Interviewer: The target is a DUF3489 domain-containing protein from the Cyanobacteriota/Melainabacteria group.

Target sequence: MSDLEESPAEKKPSAAKPPAEKNPADNKVVKLLDKNPLGMTLPEMAGGVRQMKKIRILRPILGEAIRSGLVMPVSQRAGHTVYRLVKYLGPR

Starting nanobody, numbered sequentially: QVKLEESGGGLVQAGGSLRLSCAASERTFNADYTAWFRQAPGAEREFVAVINKSGDRTYYADSVKGRFTISRDNAKVTVYLQMNNLKREDTAVYFCAVEEDGILSIASGDYQYWGQGTQVTVSS

Predicted structure:
């Protein structure tokens, strides 16, 4: 019955400026799109529509880049979404 | 069970408004993206709008920008499409779909689960 004591939560200095983690610079899709500023489809990133294993591997990596705010869809080509880095889209 | 069910379609006069609903299961509501597509008679299915799971990112086809609004209601497990200033060109079957890989796609082939559709008809 000795666990009725409760210390108040200690206040730490506010250091709650967690910038978005910058690991997106290591993202394979971000690097590919940086070399291809006008954009790529996912099959193009993988080396062709027949690269099924590579497309499957790259999908979640593309998803991370989009969730980080670095990549956006811009158009379609051959039935696939074209993605570009946001930095190449200019001020919006 | 994976389930998407559209409702709210009907006949509406040009210039009018209509709100579509996409009732989801818990599984499909947790998908990264939910989108609306539409298909007019004799046409290919085309992208309309998409919203992410948290509701803070949306993307619209140019043909509907400014007239349509996608939204979600977590308490009702439902995604909506509010359609204002409807035109004859908006006549189509409207489908909701979910995309689970987080790629924010505007291509129908990237969506894994689809509803059966609801008809919207805009009369002159």
């Amino acid at each position: 019955m000795s666990d009725l004591e409760e210390s108040p939560a200690e206040k730490k200095p506010s250091a709650a400026k967690p910038p978005a983690e910058k690991n997106p610079a290591d993202n394979k899709v971000v690097k590919l799109l940086d070399k291809n500023p006008l954009g790529m489809t996912l099959p193009e990133m993988a080396g062709g529509v027949r690269q099924m294993k590579k497309i499957r591997i790259l999908r979640p990596i593309l998803g991370e880049a989009i969730r980080s705010g670095l990549v956006m869809p811009v158009s379609q080509r051959a039935g696939h979404t074209v993605y570009r880095l946001v930095k190449y889209l200019g001020p919006r | 069970q994976v389930k998407l069910e559209e409702s709210g379609g009907g006949l509406v006069q040009a210039g009018g408004s209509l709100r579509l609903s996409c009732a989801a299961s818990e599984r499909t509501f947790n998908a990264d993206y939910t989108a609306w597509f539409r298909q007019a008679p004799g046409a290919e299915r085309e992208f309309v709008a998409v919203i992410n799971k948290s509701g803070d990112r949306t993307y619209y086809a140019d043909s509907v920008k400014g007239r349509f609004t996608i939204s979600r209601d977590n308490a009702k497990v439902t995604v909506y499409l509010q359609m204002n200033n409807l035109k004859r060109e908006d006549t189509a079957v409207y489908f909701c779909a979910v995309e689970e890989d987080g790629i924010l796609s505007i291509a129908s082939g990237d969506y894994q689960y689809w509803g059966q559709g609801t008809q919207v008809t805009v009369s002159s």

Designer: Every structure and binding effect here is a computational prediction, not a measurement.

Interviewer: The first step makes Y59T, G102S, S105T and I106R in the binder. What happens?

Designer: Computed binding falls sharply, and no reliable pose remains. In the starting design, binder Y59 and G102 only graze the target, but S105 hydrogen-bonds to target T81, and I106 lies against target S75, Q76 and T81. A charged arginine may suit that strand surface poorly, though the swaps cannot be separated.

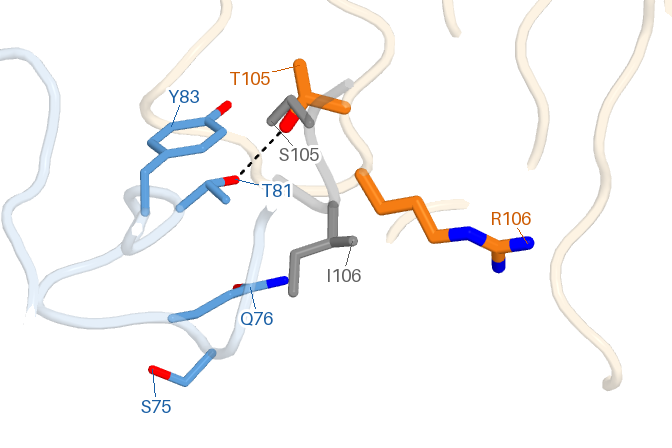
Binder I106R and S105T near target S75, Q76, T81 and Y83, with old side chains gray, new ones orange and target residues blue. Each close-up shows one of several predicted models, with close polar atoms joined by dashes; the discussion ignores those that don't recur across predictions.

Interviewer: What about R57L alone, in CDR2?

Designer: It scores far below the start. The arginine hydrogen-bonds to the backbone of target I66, which a leucine side chain cannot do, and L57 finds no lasting contact. Binder E99 also loses its salt bridge to target R59, and the backbone bond to target Y83 passes from binder I103 to L104, suggesting that CDR3 slips.

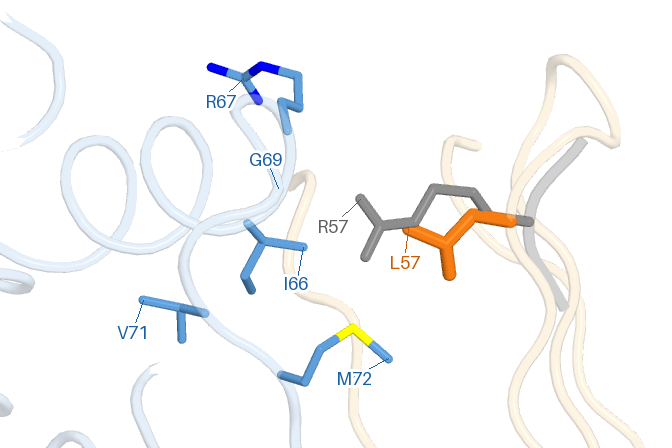
Binder R57L near target I66, R67, G69, V71 and M72.

Interviewer: And R57L together with Y59N, I103T and L104M?

Designer: Predicted binding is improved, making this the template, the design that further swaps build on. Binder L57 now rests on target I66, while N59 meets target M72 and hydrogen-bonds to the backbone of P73. In CDR3, T103 keeps the contacts with target R59, L62 and Y83, and M104 those with I66 and P73. Salt bridges from binder D32, E99 and D101 disappear, so the better CDR2 fit may outweigh them. Leucine's value at 57 apparently depends on its company.

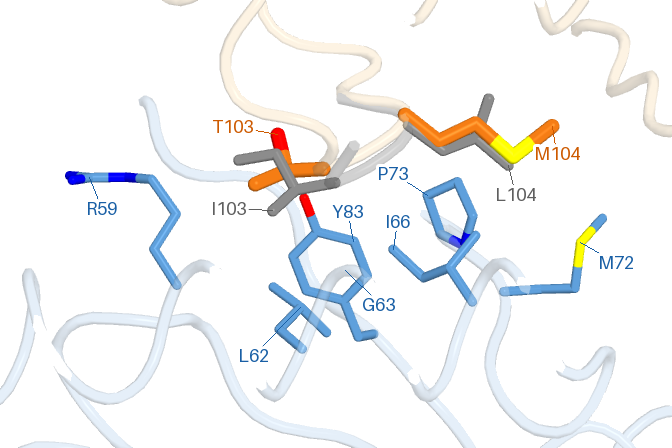
Binder I103T and L104M near target R59, L62, G63, I66, M72, P73 and Y83.

Interviewer: How does that template take N59E, T103M and S105H?

Designer: It becomes much less likely to bind, by the model, with no dependable pose. All the replaced residues hydrogen-bond to the target, at P73, Y83 and T81 respectively. Longer or bulkier side chains may not fit these close approaches.

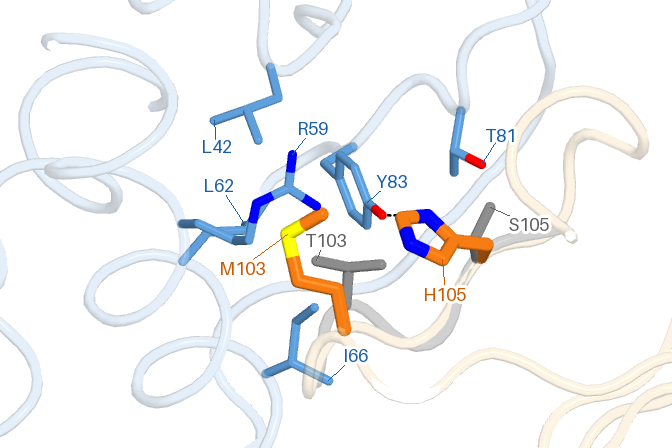
Binder T103M and S105H near target L42, R59, L62, I66, T81 and Y83.

Interviewer: Next come Y33E, D101Y, M104V and D110S.

Designer: They are predicted to destabilize the complex greatly, leaving its arrangement uncertain. Binder Y33 and D110 hardly touch the target, while D101 leans on target R59 and M104 covers target I66 and P73. Valine may be too short for that hydrophobic patch, but it is not tested alone.

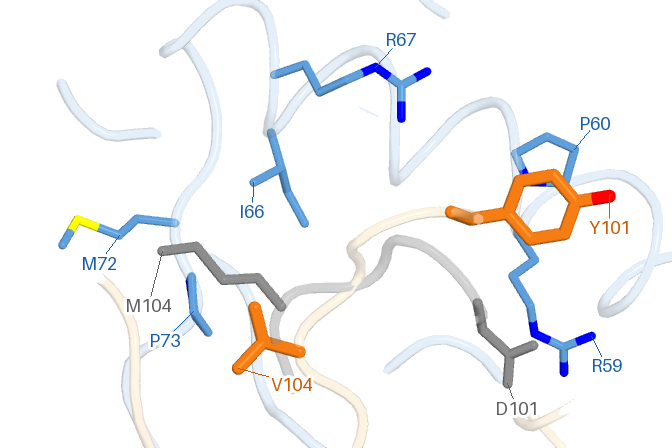
Binder M104V and D101Y near target R59, P60, I66, R67, M72 and P73.

Interviewer: What does reversing a charge with D101R do?

Designer: Computed binding goes up, and the swap joins the template. Like the aspartate, the arginine lies against target R59, now putting positive charges close together. Binder K65 also comes near target R92, another like-charged pair. Arginines can stack, but these contacts do not really explain the gain.

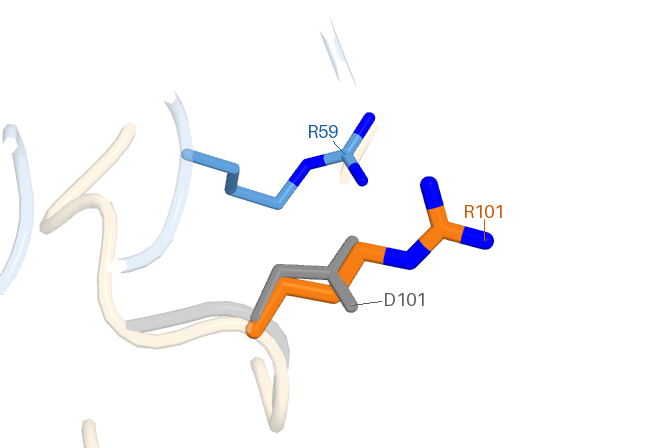
Binder D101R beside target R59.

Interviewer: Then D32P, N52S and S108L, one in each CDR?

Designer: The variant scores above the template, and all three are carried forward. None of these positions holds a steady target contact before or after. An effect on loop shape is possible, since proline restricts the backbone, but that is only an inference.

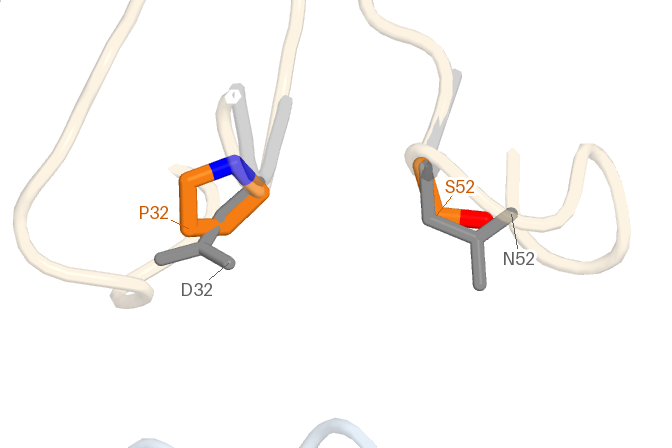
Binder D32P and N52S, with no target residue close enough to be drawn.

Interviewer: Suppose we add Y33T, L57M, N59D and I106F.

Designer: Predicted binding is greatly reduced. Binder M57 and F106 touch more of the target, but D59 loses the bond to target P73. Unlike asparagine, aspartate cannot donate a side-chain hydrogen bond to a backbone carbonyl. Binder F106 also gives up the backbone bond to target Q76, and T103 loses contact with target R59 and a bond to Y83. Broader packing does not seem to compensate.

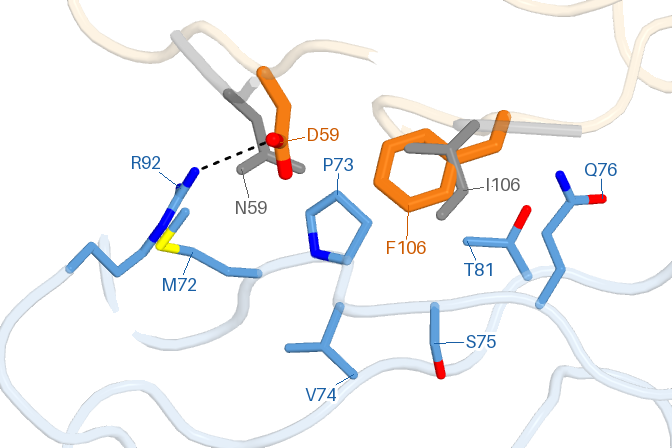
Binder I106F and N59D near target M72, P73, V74, S75, Q76, T81 and R92.

Interviewer: How about Y33A, G102P and I106L?

Designer: Computed binding goes down. Binder L106 retains the isoleucine's contacts, but the pose shifts, perhaps because proline stiffens CDR3 where glycine lets it bend. Binder A33 loses tyrosine's light touch, N59 leaves target M72, and T103 moves off target R59 onto Y83. New salt bridges from binder E99 and D110 to target R59 do not rescue the design.

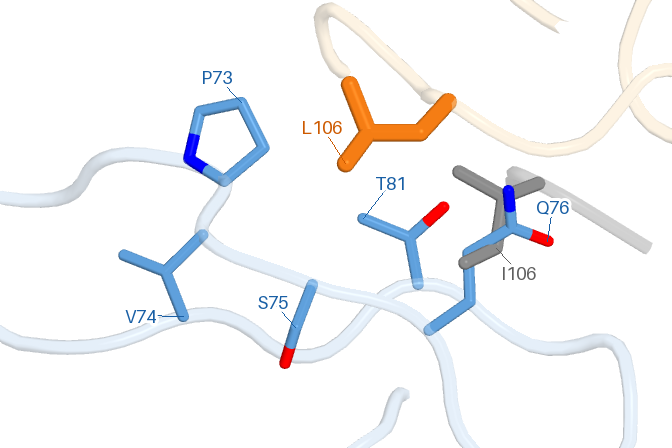
Binder I106L near target P73, V74, S75, Q76 and T81.

Interviewer: And T103W by itself?

Designer: That scores far below the template, with no trustworthy pose. Threonine sits against target R59 and L62, in the helical region, and bonds to target Y83 through both backbone and side chain. Tryptophan removes the hydroxyl and is probably too large for the space.

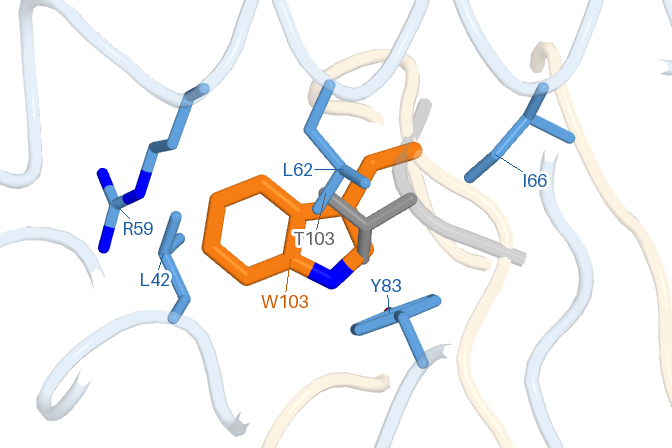
Binder T103W near target L42, R59, L62, I66 and Y83.

Interviewer: What follows from G102F, T103R, S105T and A107R?

Designer: A large drop in predicted binding, and again the model cannot place the nanobody with confidence. Binder G102 skims target G63 and I66, T103 bonds to target Y83, and S105 and A107 bond to target T81. Every replacement is bigger, so crowding along CDR3 is plausible.

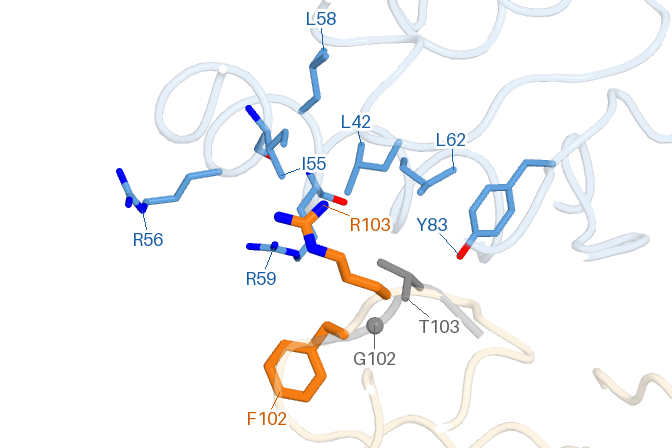
Binder T103R and G102F, laid onto the template's pose, near target L42, I55, R56, L58, R59, L62 and Y83.

Interviewer: What if R101G removes that side chain altogether?

Designer: Predicted binding is essentially unchanged, and the template keeps arginine. Glycine only brushes target R59, losing both the packing and the like-charge pairing. Either these offset each other or neither matters much.

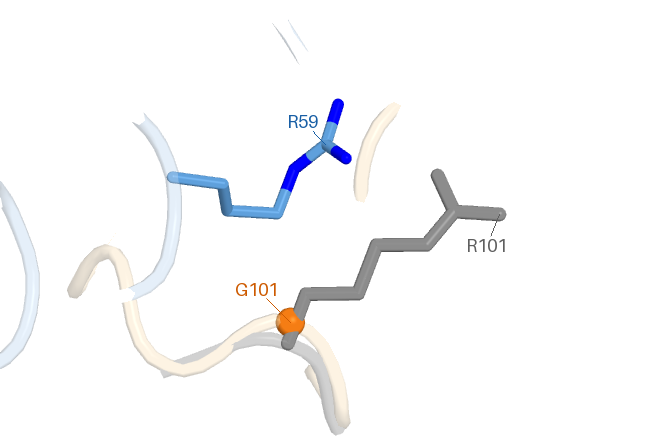
Binder R101G beside target R59.

Interviewer: Take N59Y, R101D, G102P and T103F.

Designer: The nanobody is far less likely to bind, by the model, and has no settled pose. The swaps remove the binder side chains that bond to target P73 and Y83, restore aspartate near target R59, and stiffen the loop. Phenylalanine at 103 may crowd the site as tryptophan seems to, though it is not isolated.

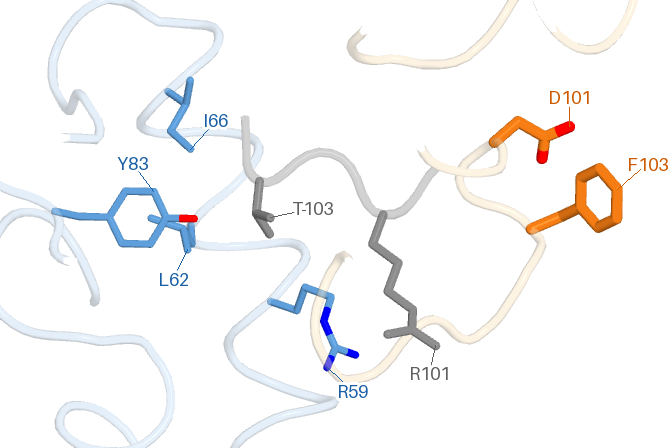
Binder T103F and R101D, laid onto the template's pose, near target R59, L62, I66 and Y83.

Interviewer: What do L57Y, N59Y, G102N and I106L give?

Designer: They are predicted to destabilize the complex markedly. Binder Y57 trades packing on target I66 for a bond to the backbone of R67. Binder Y59 spreads over target M72, P73 and V74, bonding to V74 instead of P73. Positions 102 and 106 keep their contacts, but T103 loses a bond to target Y83. The tyrosines may seat CDR2 less well, though the contacts hardly account for so large a fall.

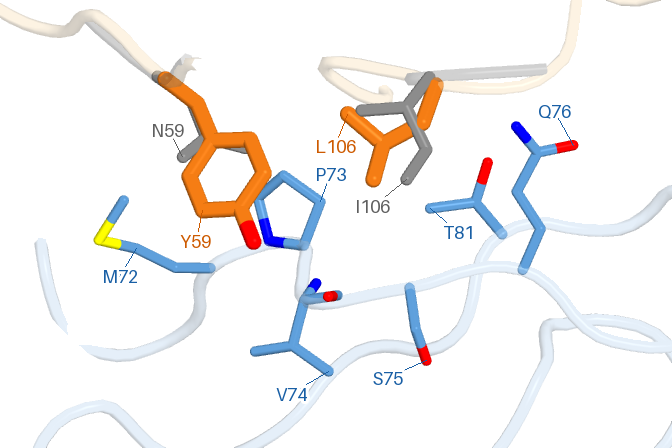
Binder I106L and N59Y near target M72, P73, V74, S75, Q76 and T81.

Interviewer: And a negative charge through R101E?

Designer: It scores about level with the template, which stays. Glutamate still lies against target R59 and turns the like-charge pairing into a salt bridge. With arginine, glycine and glutamate all comparable, charge at 101 seems to matter little in this template, and the earlier gain over aspartate remains unexplained.

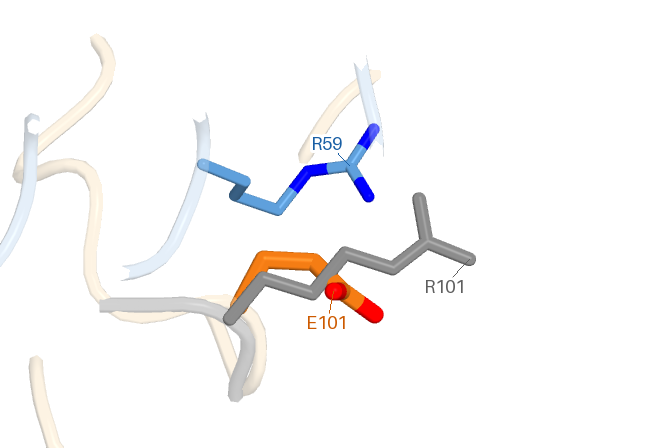
Binder R101E beside target R59.

Interviewer: What about Y33E, T58M, R101Y and S105H?

Designer: Computed binding drops steeply. Binder E33 and M58 lose their predecessors' faint contacts, Y101 lies on target R59 and P60, and H105 bonds to target Y83 where serine bonds to T81. Meanwhile, binder L57 leaves target I66, and N59 leaves target M72 and P73. Losing that CDR2 hold probably costs more than the new CDR3 contacts return.

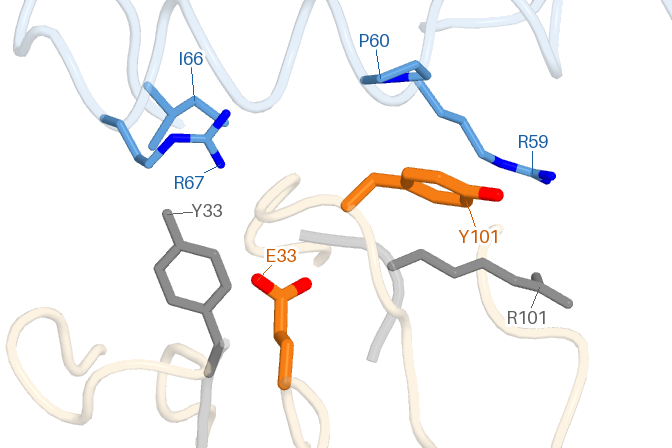
Binder R101Y and Y33E near target R59, P60, I66 and R67.

Interviewer: So which design is best overall?

Designer: The template carrying D32P, N52S, R57L, Y59N, D101R, I103T, L104M and S108L. It scores far above the start, with a confidently predicted interface.

Final sequence: QVKLEESGGGLVQAGGSLRLSCAASERTFNAPYTAWFRQAPGAEREFVAVISKSGDLTNYADSVKGRFTISRDNAKVTVYLQMNNLKREDTAVYFCAVEERGTMSIALGDYQYWGQGTQVTVSS

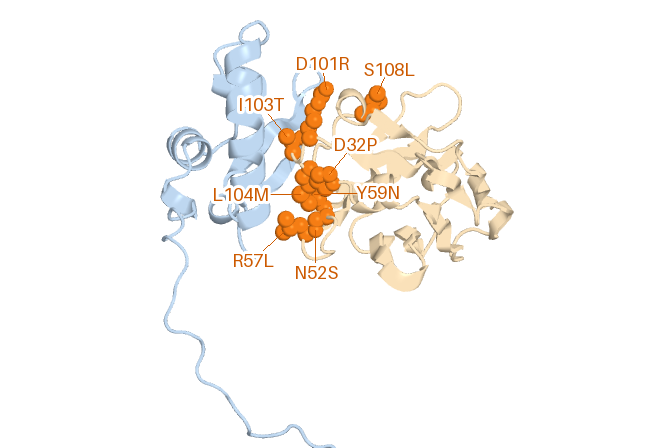
The whole final complex, with the target pale blue, the binder pale orange and side chains that differ from the start as orange spheres.

Interviewer: What does this target want from a binder?

Designer: The predictions favor a CDR3 running from the target's helical R59, L62 and I66 to its strand residues, with backbone bonds to Q76, T81 and Y83. That means a compact residue such as threonine at binder 103, a hydrophobic one such as methionine at 104, serine at 105, isoleucine at 106 and alanine at 107. In CDR2, they favor leucine at 57 on target I66, accompanied by asparagine at 59 bonding to the backbone of target P73. Most of these preferences come from grouped swaps, so they are tentative individually.

The clearest things to avoid are tryptophan at binder 103 and R57L without its companion swaps. Designs that replace binder G102, S105 or Y33 also fare poorly, always alongside other changes. Position 101 is tolerant, and adding salt bridges to target R59 brings no evident predicted benefit.